Antibody Fv design against a HEPN domain-containing protein from Geoalkalibacter

Target: MNAAAHEWLAKAREDLLAVEKLADDDDLTSIAAFHAQQCAEKSLKAVLEAHGQKVPRTHDLVRLNELVQGCVAVECDEDVLGELSTVYLEARYPSDLGLLPHGRPLPSDIARYRQAVKAIYDKISCFLEKP

Starting heavy (HC) and light (LC) chains, each numbered sequentially: VH: QVQLQQSGPGLVKPSQTLSLTCTVAGGSISSDLYYWSWIRQPAGKGLEWIGRIYYSGSTNYNPSLKSRVTISVDTSKNQFSLRLSSVTAEDTAVYYCARNKLIARRGPTYMNVWGKGTTVTVSS VL: AIRMTQSPSSLSASVGDRVTITCQASQDIRYAINWYQQKPGKAPKLLIYVMFILRTGVPSRFSGSGFGTDFTFTISSLQPEDIATYYCQQSFSTSLTFGQGTKLEIK

This is the structural model for those sequences.
């Protein structure tokens, strides 16, 4: 695993730790979701980097997951990947979306995100550390 | 995997009420992550959203159809239904039900599962 | 109700061409736009949601962009199986609306 791929994974691990620290804070669910998105994004980009592929400048986790399938079979609920990809847009384009029904993610959403991104990180970390 | 199974008559007489049912298979209709929508498409024409329902019973309707539309949910049967009253030939269309995913309780929505459609003809 | 206007209403293109379809909203909808593909006799199929997110299994030649009122759907290299009608749809308001559709044909 080259140095750049290692750096992607190291940063992904920091994001995972942030999700774990924030998972029980009902007031910080938007921040926890953002770190979950970043954990998944950096984990998937580490695979592309390790295989000498161009790392796209995208935050679309569904697209990134499709790109890595040729290298490693990472299984994840598409709904979770799509939800997390939208969290990035909310961070980039903050505004009052007052016509939408809910608001920030629920604690149960964070639990789903945490489980999914931990599985992604663990699978990729294991795969890239193989001789 | 969630599937939407549509049922209801394909022929309705003018001035009567069109009634269609959509059954959710492989998942629960009782979820705060989804709306349940009805959409129609006259032959050779575009898609027209009719309305949607949340599992609590809260609805939103297309303003142009609102006076004639009722959408309901029966959580015990895992079903939602469309009633369109006082139909005319202009209501002849393919009718679709769809699951309308609500992103992270704050995002936009999108219709990620569709029924196969029911052709409804309004004719004497 | 938010009106969604697609352009063009129809187009013909050759295999391998870059195809661009635009959608204009009558008011600011931020990123709350989706794109659907419908083949004859079939239900619509979601391709792109939340402006840019590609649904799993949709080929990477499809993409979406835009913000506010002006949105673009692109097929980078047209394939024969892409013959369909394409619809944009806004979900900014509680009253959802579709564009009128764009019929795509192969020359």
């Amino acid at each position: 695993m080259n140095a750049a791929a290692h750096e992607w994974l190291a940063k992904a691990r920091e994001d995972l730790l942030a999700v774990e620290k924030l998972a029980d804070d009902d007031d910080l669910t938007s921040i926890a979701a953002f770190h979950a998105q970043q954990c998944a994004e950096k984990s998937l980009k580490a695979v592309l980097e390790a295989h000498g592929q161009k790392v796209p400048r995208t935050h679309d986790l569904v697209r990134l997951n499709e790109l890595v399938q040729g290298c490693v079979a990472v299984e994840c609920d598409e709904d979770v990947l799509g939800e997390l990809s939208t969290v990035y847009l909310e961070a980039r384009y903050p505004s009052d979306l007052g016509l939408l029904p809910h608001g920030r993610p629920l604690p149960s959403d964070i639990a789903r995100y945490r489980q999914a991104v931990k599985a992604i990180y663990d699978k990729i970390s294991c795969f890239l550390e193989k001789p | 995997q969630v599937q939407l199974q549509q049922s209801g008559p394909g022929l309705v007489k003018p001035s009567q009420t069109l009634s269609l049912t959509c059954t959710v298979a492989g998942g629960s209709i009782s979820s705060d992550l989804y709306y349940w929508s009805w959409i129609r498409q006259p032959a050779g024409k575009g898609l027209e959203w009719i309305g949607r329902i949340y599992y609590s019973g809260s609805t939103n309707y297309n303003p142009s159809l609102k006076s004639r539309v009722t959408i309901s949910v029966d959580t015990s049967k895992n079903q939602f239904s469309l009633r369109l009253s006082s139909v005319t030939a202009e209501d002849t269309a393919v009718y679709y039900c769809a699951r309308n995913k609500l992103i992270a309780r704050r995002g936009p929505t999108y219709m990620n599962v569709w029924g196969k459609g029911t052709t409804v003809t309004v004719s004497s | 109700a938010i009106r969604m206007t697609q352009s063009p209403s129809s187009l013909s293109a050759s295999v391998g061409d870059r195809v661009t379809i635009t959608c204009q909203a009558s008011q600011d909808i931020r990123y709350a736009i989706n794109w659907y593909q419908q083949k004859p006799g079939k239900a619509p199929k979601l391709l792109i949601y939340v402006m840019f997110i590609l649904r799993t299994g949709v080929p990477s030649r499809f993409s979406g962009s835009g913000f506010g009122t002006d949105f673009t759907f692109t097929i980078s290299s047209l394939q024969p199986e892409d013959i369909a009608t394409y619809y944009c749809q806004q979900s900014f308001s509680t009253s959802l609306t579709f564009g009128q559709g764009t019929k795509l044909e192969i020359k």

Every structure here, and every gain, loss or tie, is computed rather than measured.

1. HC Y35F + LC L54E. Predicted effect on affinity: essentially none. HC Y35, in CDR-H1, rests against target P101, while F35 holds no steady contact. In CDR-L2, LC E54 keeps the hydrogen bond that L54 makes to target D60, since it comes from the backbone. The pose shifts, and the starting design remains the current lead.

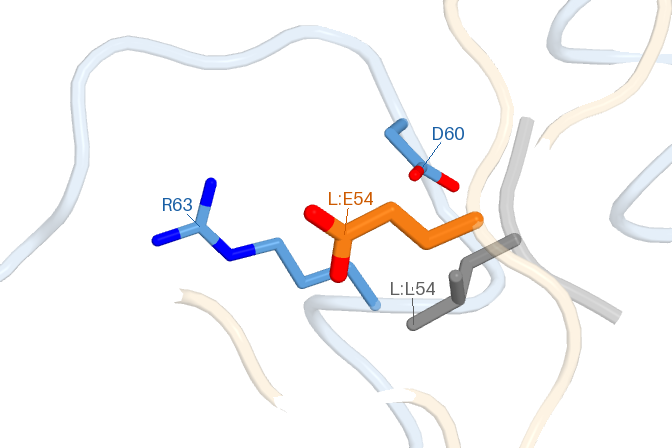
LC L54E near target D60 and R63, with the old side chain gray, the new one orange and target residues blue. The close-ups each come from a single predicted structure, whose polar contacts are dashed; some don't hold up in repeat predictions, and the text doesn't count them.

2. HC K101R + HC A104S. Direction of predicted binding: downward. Both swaps fall in CDR-H3, where K101 lies against target D79 and E83 and forms a salt bridge with E83, and A104 only grazes the target. The candidate has no reliable pose to explain the loss, and both swaps are dropped.

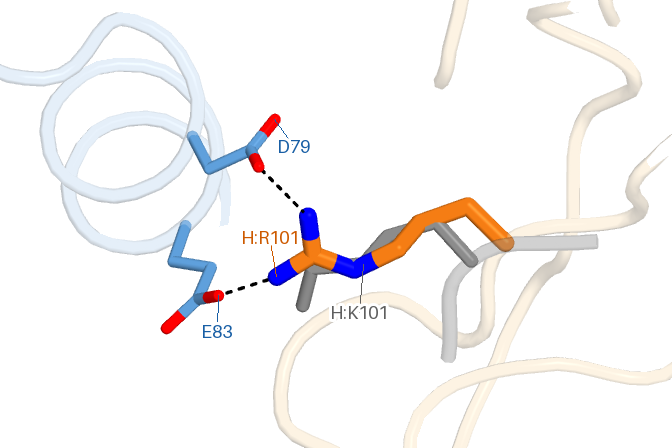
HC K101R beside target D79 and E83.

3. HC L33D + HC N112D. The model says these swaps leave the interface about as strong as before. HC L33 (CDR-H1) brushes target D109 and R112, and HC N112 (CDR-H3) brushes target D79. Neither aspartate finds a steady partner, probably because these positions are peripheral. Elsewhere, HC K101 trades packing on target D79 for a salt bridge, and HC R106 meets target L100. Neither swap is kept.

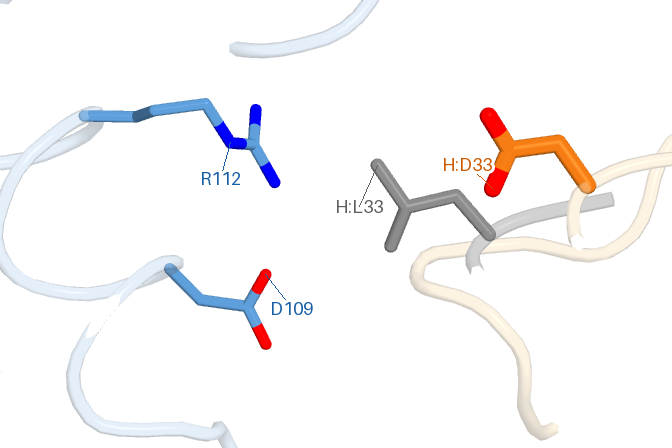
HC L33D near target D109 and R112.

4. LC Y49V + LC S93G. Against the current lead, the computed result is worse. Framework residue LC Y49 sits against target G82, and LC S93 (CDR-L3) skims target L99. Glycine leaves room on a helix surface that a ring may fill better than valine, but the candidate's pose is uncertain and the swaps cannot be separated. Both are discarded.

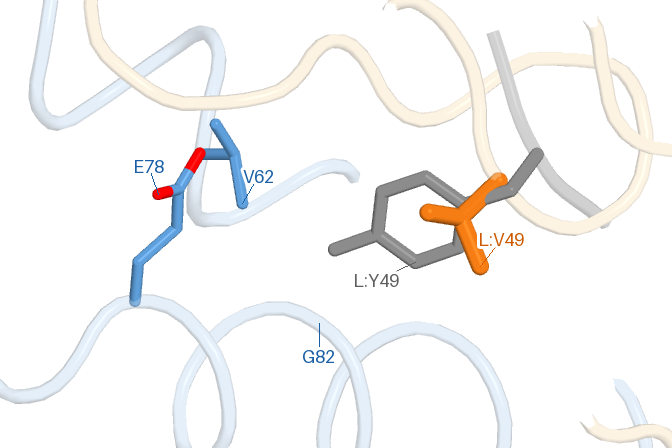
LC Y49V with target V62, E78 and G82.

5. HC A104R + LC T56V. According to the prediction, this candidate binds better than the current lead. Where HC A104 hardly reaches the target, R104 forms a salt bridge with E90, hydrogen-bonds to the E83 backbone and leans on P105. In CDR-L2, LC V56 gives up threonine's side-chain hydrogen bond to target E78, keeps the backbone bond and packing there, and adds packing on target V62. A long cation among acids and a nonpolar group beside valine could each help. The pair enters the current lead.

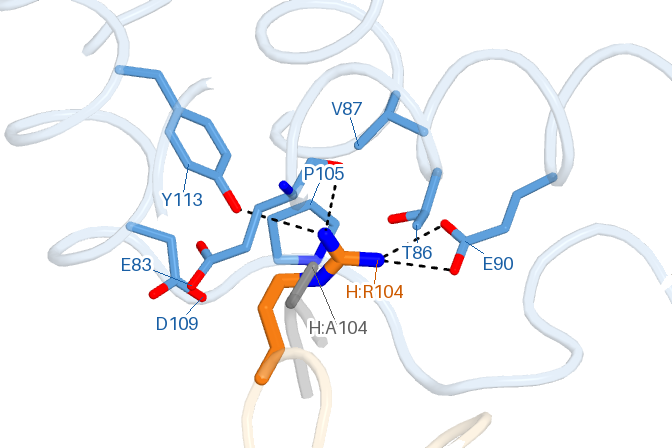
HC A104R among target residues including E83, E90 and P105.

6. Introducing HC R105G is expected to raise binding. In the current lead, this CDR-H3 arginine only packs on target L106, having lost the salt bridge to target D109 that it makes in the starting design. G105 has no steady contact, while HC K101 gains a salt bridge with target D79. Glycine may let the loop settle more comfortably. The swap is carried forward.

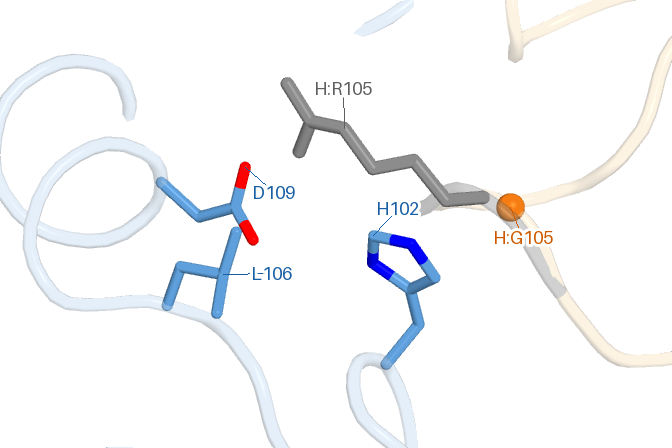
HC R105G near target H102, L106 and D109.

7. HC K101R. Predicted effect on affinity: strongly detrimental. HC K101 pairs with target D79, whereas R101 packs on D79 and bridges both D79 and E83. However, HC R104 loses its hold on target E83, E90 and P105. The bulkier cation seems to gain locally at the expense of the surrounding loop, which would also fit candidate 2. Lysine stays.

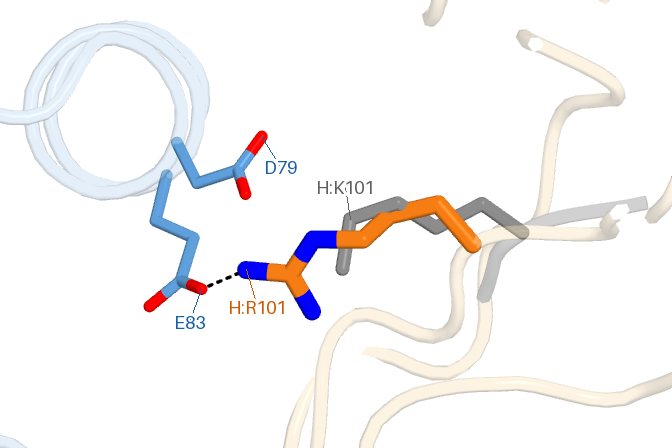
HC K101R with target D79 and E83.

8. LC Y31M + LC V56H. Direction of predicted binding: sharply downward. LC Y31 (CDR-L1) lies against target L89 and Y93, and LC V56 against target E78. Methionine removes a flat aromatic face, and histidine puts a polar ring in place of a small aliphatic group. Either might be costly, but no dependable pose emerges. The current lead stands.

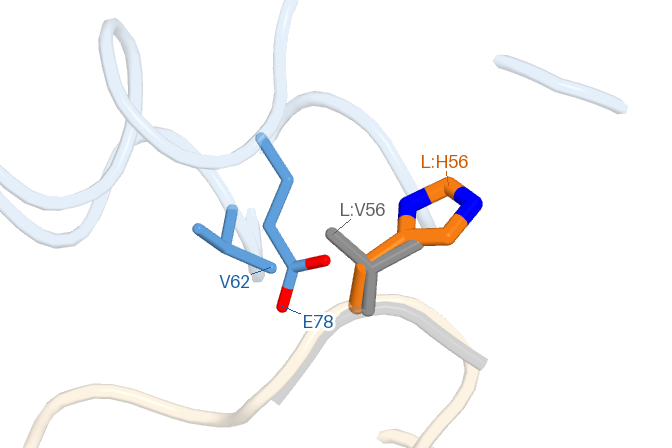
LC V56H near target V62 and E78, with the variant laid onto the earlier design's pose.

9. The model says LC I53M greatly weakens the interface. This CDR-L2 isoleucine nestles among target D60, V62, S85 and T86, and the methionine candidate cannot be placed with confidence. Both side chains are hydrophobic, so the site probably depends on isoleucine's compact, branched shape. Isoleucine is retained.

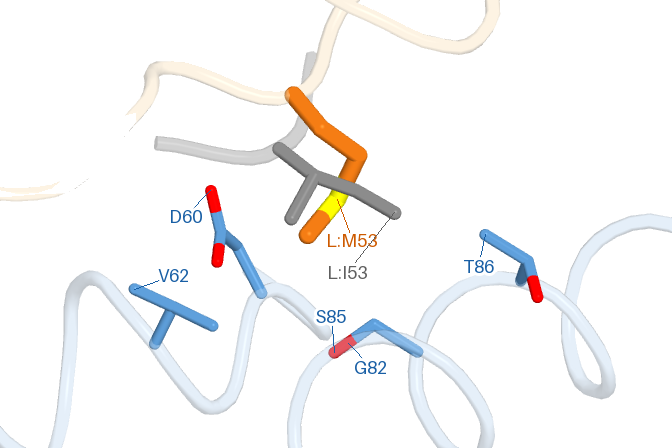
LC I53M among target D60, V62, G82, S85 and T86.

10. HC K101L + LC F52L. Against the current lead, the computed result is far worse. Leucine cannot reproduce the salt bridge from HC K101 to target D79, and it offers less flat surface than LC F52 (CDR-L2), which covers target D60, S85 and L89. With no trustworthy pose, either loss could be responsible. Neither swap is kept.

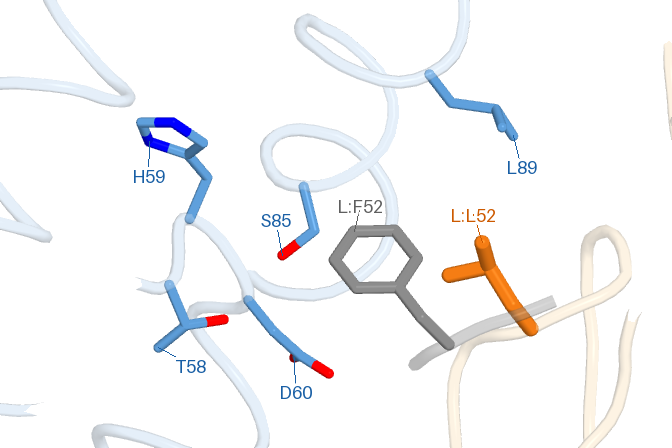
LC F52L near target H59, D60, S85 and L89.

11. HC P108L + LC L54H. According to the prediction, this candidate binds far better than the current lead. HC P108 (CDR-H3) has no steady contact, while L108 packs on target T86. LC H54 preserves leucine's backbone bond to target D60 and packing on target R63, and adds a side-chain hydrogen bond to D60. CDR-H3 also changes partners: HC K101 switches from target D79 to E83, and HC R104 leaves target E83 and E90 for L106 and D109. New packing, the new bond and this rearrangement may all contribute. Both swaps join the current lead.

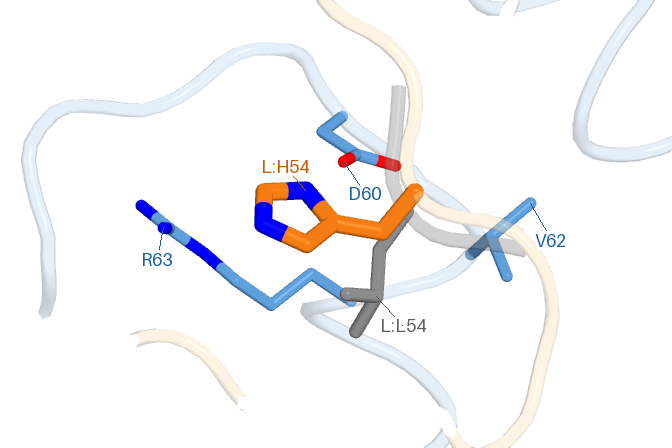
LC L54H beside target D60, V62 and R63.

12. Introducing LC Y49W + LC V56A is expected to lower binding. LC W49 still rests on target G82. LC A56 keeps its contacts with target E78 but, unlike valine, does not reach V62 or E66. HC Y110 gains a hydrogen bond to target D79, yet HC L108 leaves target T86 and HC K101 comes close to the like charge of target R112. Thinner packing and repulsion plausibly explain the decline. Both swaps are dropped.

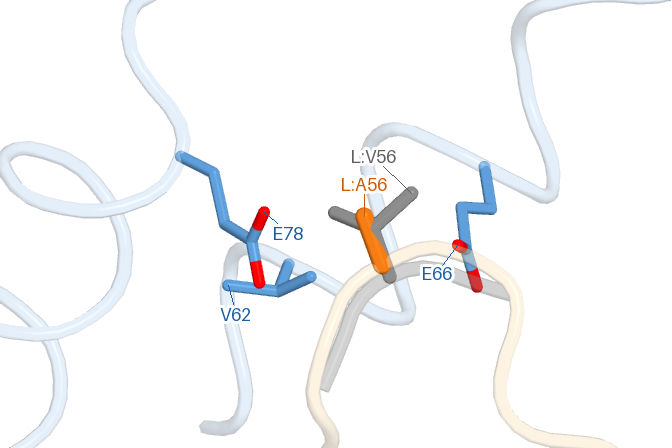
LC V56A with target V62, E66 and E78.

13. HC R104F + LC V56T. Predicted effect on affinity: detrimental. HC R104 bonds with target S108 and D109 and packs on L106, though it sits near the positive R112. F104 instead lies against target T86, V87 and P105. LC T56 recovers its side-chain bond to target E78 but loses valine's packing. HC R106 also loses its hydrogen bonds to target E83, T86 and Y113. New packing by LC Y31 on target E90 and LC M51 on target L89 apparently does not compensate. The current lead is unchanged.

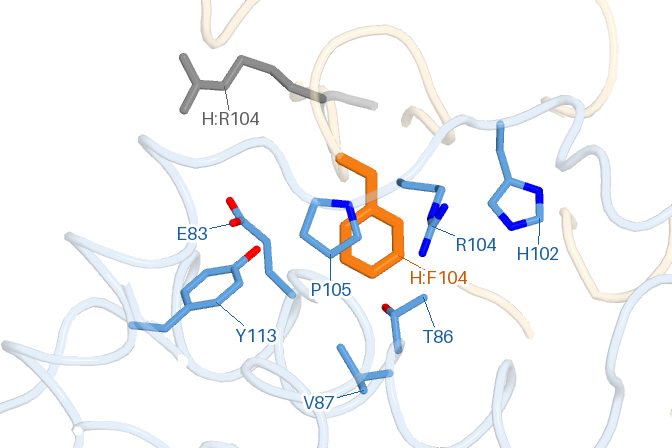
HC R104F near target T86, V87 and P105.

14. LC V56L. Direction of predicted binding: essentially flat. Like valine, leucine touches target V62, E66 and E78 and keeps the backbone bond to E78, so the extra carbon seems to add little. Valine stays.

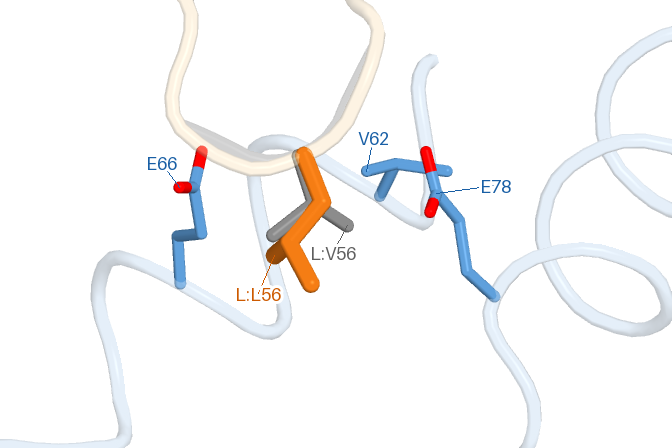
LC V56L beside target V62, E66 and E78.

The best design is candidate 11, carrying HC A104R + R105G + P108L and LC L54H + T56V. It has a confidently modelled interface and is predicted to bind far better than the start.

Final sequences: VH: QVQLQQSGPGLVKPSQTLSLTCTVAGGSISSDLYYWSWIRQPAGKGLEWIGRIYYSGSTNYNPSLKSRVTISVDTSKNQFSLRLSSVTAEDTAVYYCARNKLIRGRGLTYMNVWGKGTTVTVSS VL: AIRMTQSPSSLSASVGDRVTITCQASQDIRYAINWYQQKPGKAPKLLIYVMFIHRVGVPSRFSGSGFGTDFTFTISSLQPEDIATYYCQQSFSTSLTFGQGTKLEIK

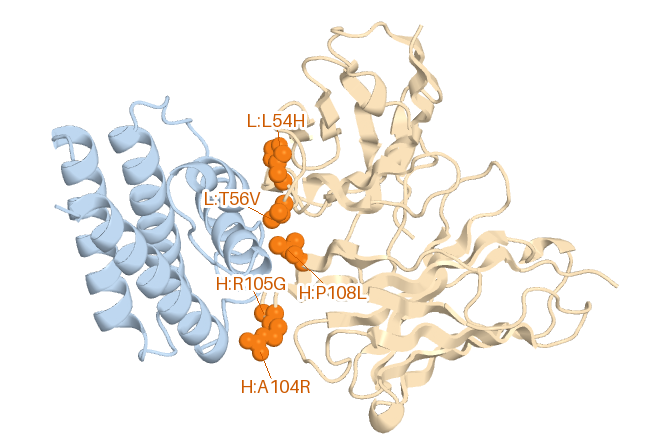
The whole final complex, with the target pale blue, the binder pale orange and side chains that differ from the start as orange spheres.

Against this acidic, largely helical surface, the predictions favor cations at particular CDR-H3 positions: lysine at HC 101 for target D79 and E83, arginine at HC 104 for D109, and arginine at HC 106 for the E83 backbone, T86 and Y113. They prefer glycine to arginine at HC 105. Leucine at HC 108, over target T86, is favored jointly with histidine at LC 54, which bonds to target D60.

The light chain supplies close packing. The predictions favor isoleucine at LC 53 and valine or leucine at LC 56, both against target V62. They also support keeping the aromatics LC Y31 (on target L89 and Y93), Y49 (on G82) and F52 (on D60, S85 and L89), though these are only changed in pairs.

The clearest swaps to avoid are HC K101R and LC I53M, each chemically conservative and each a large predicted loss on its own. More tentatively, the predictions disfavor removing the charge at HC 101 or 104, or placing alanine, threonine or histidine at LC 56.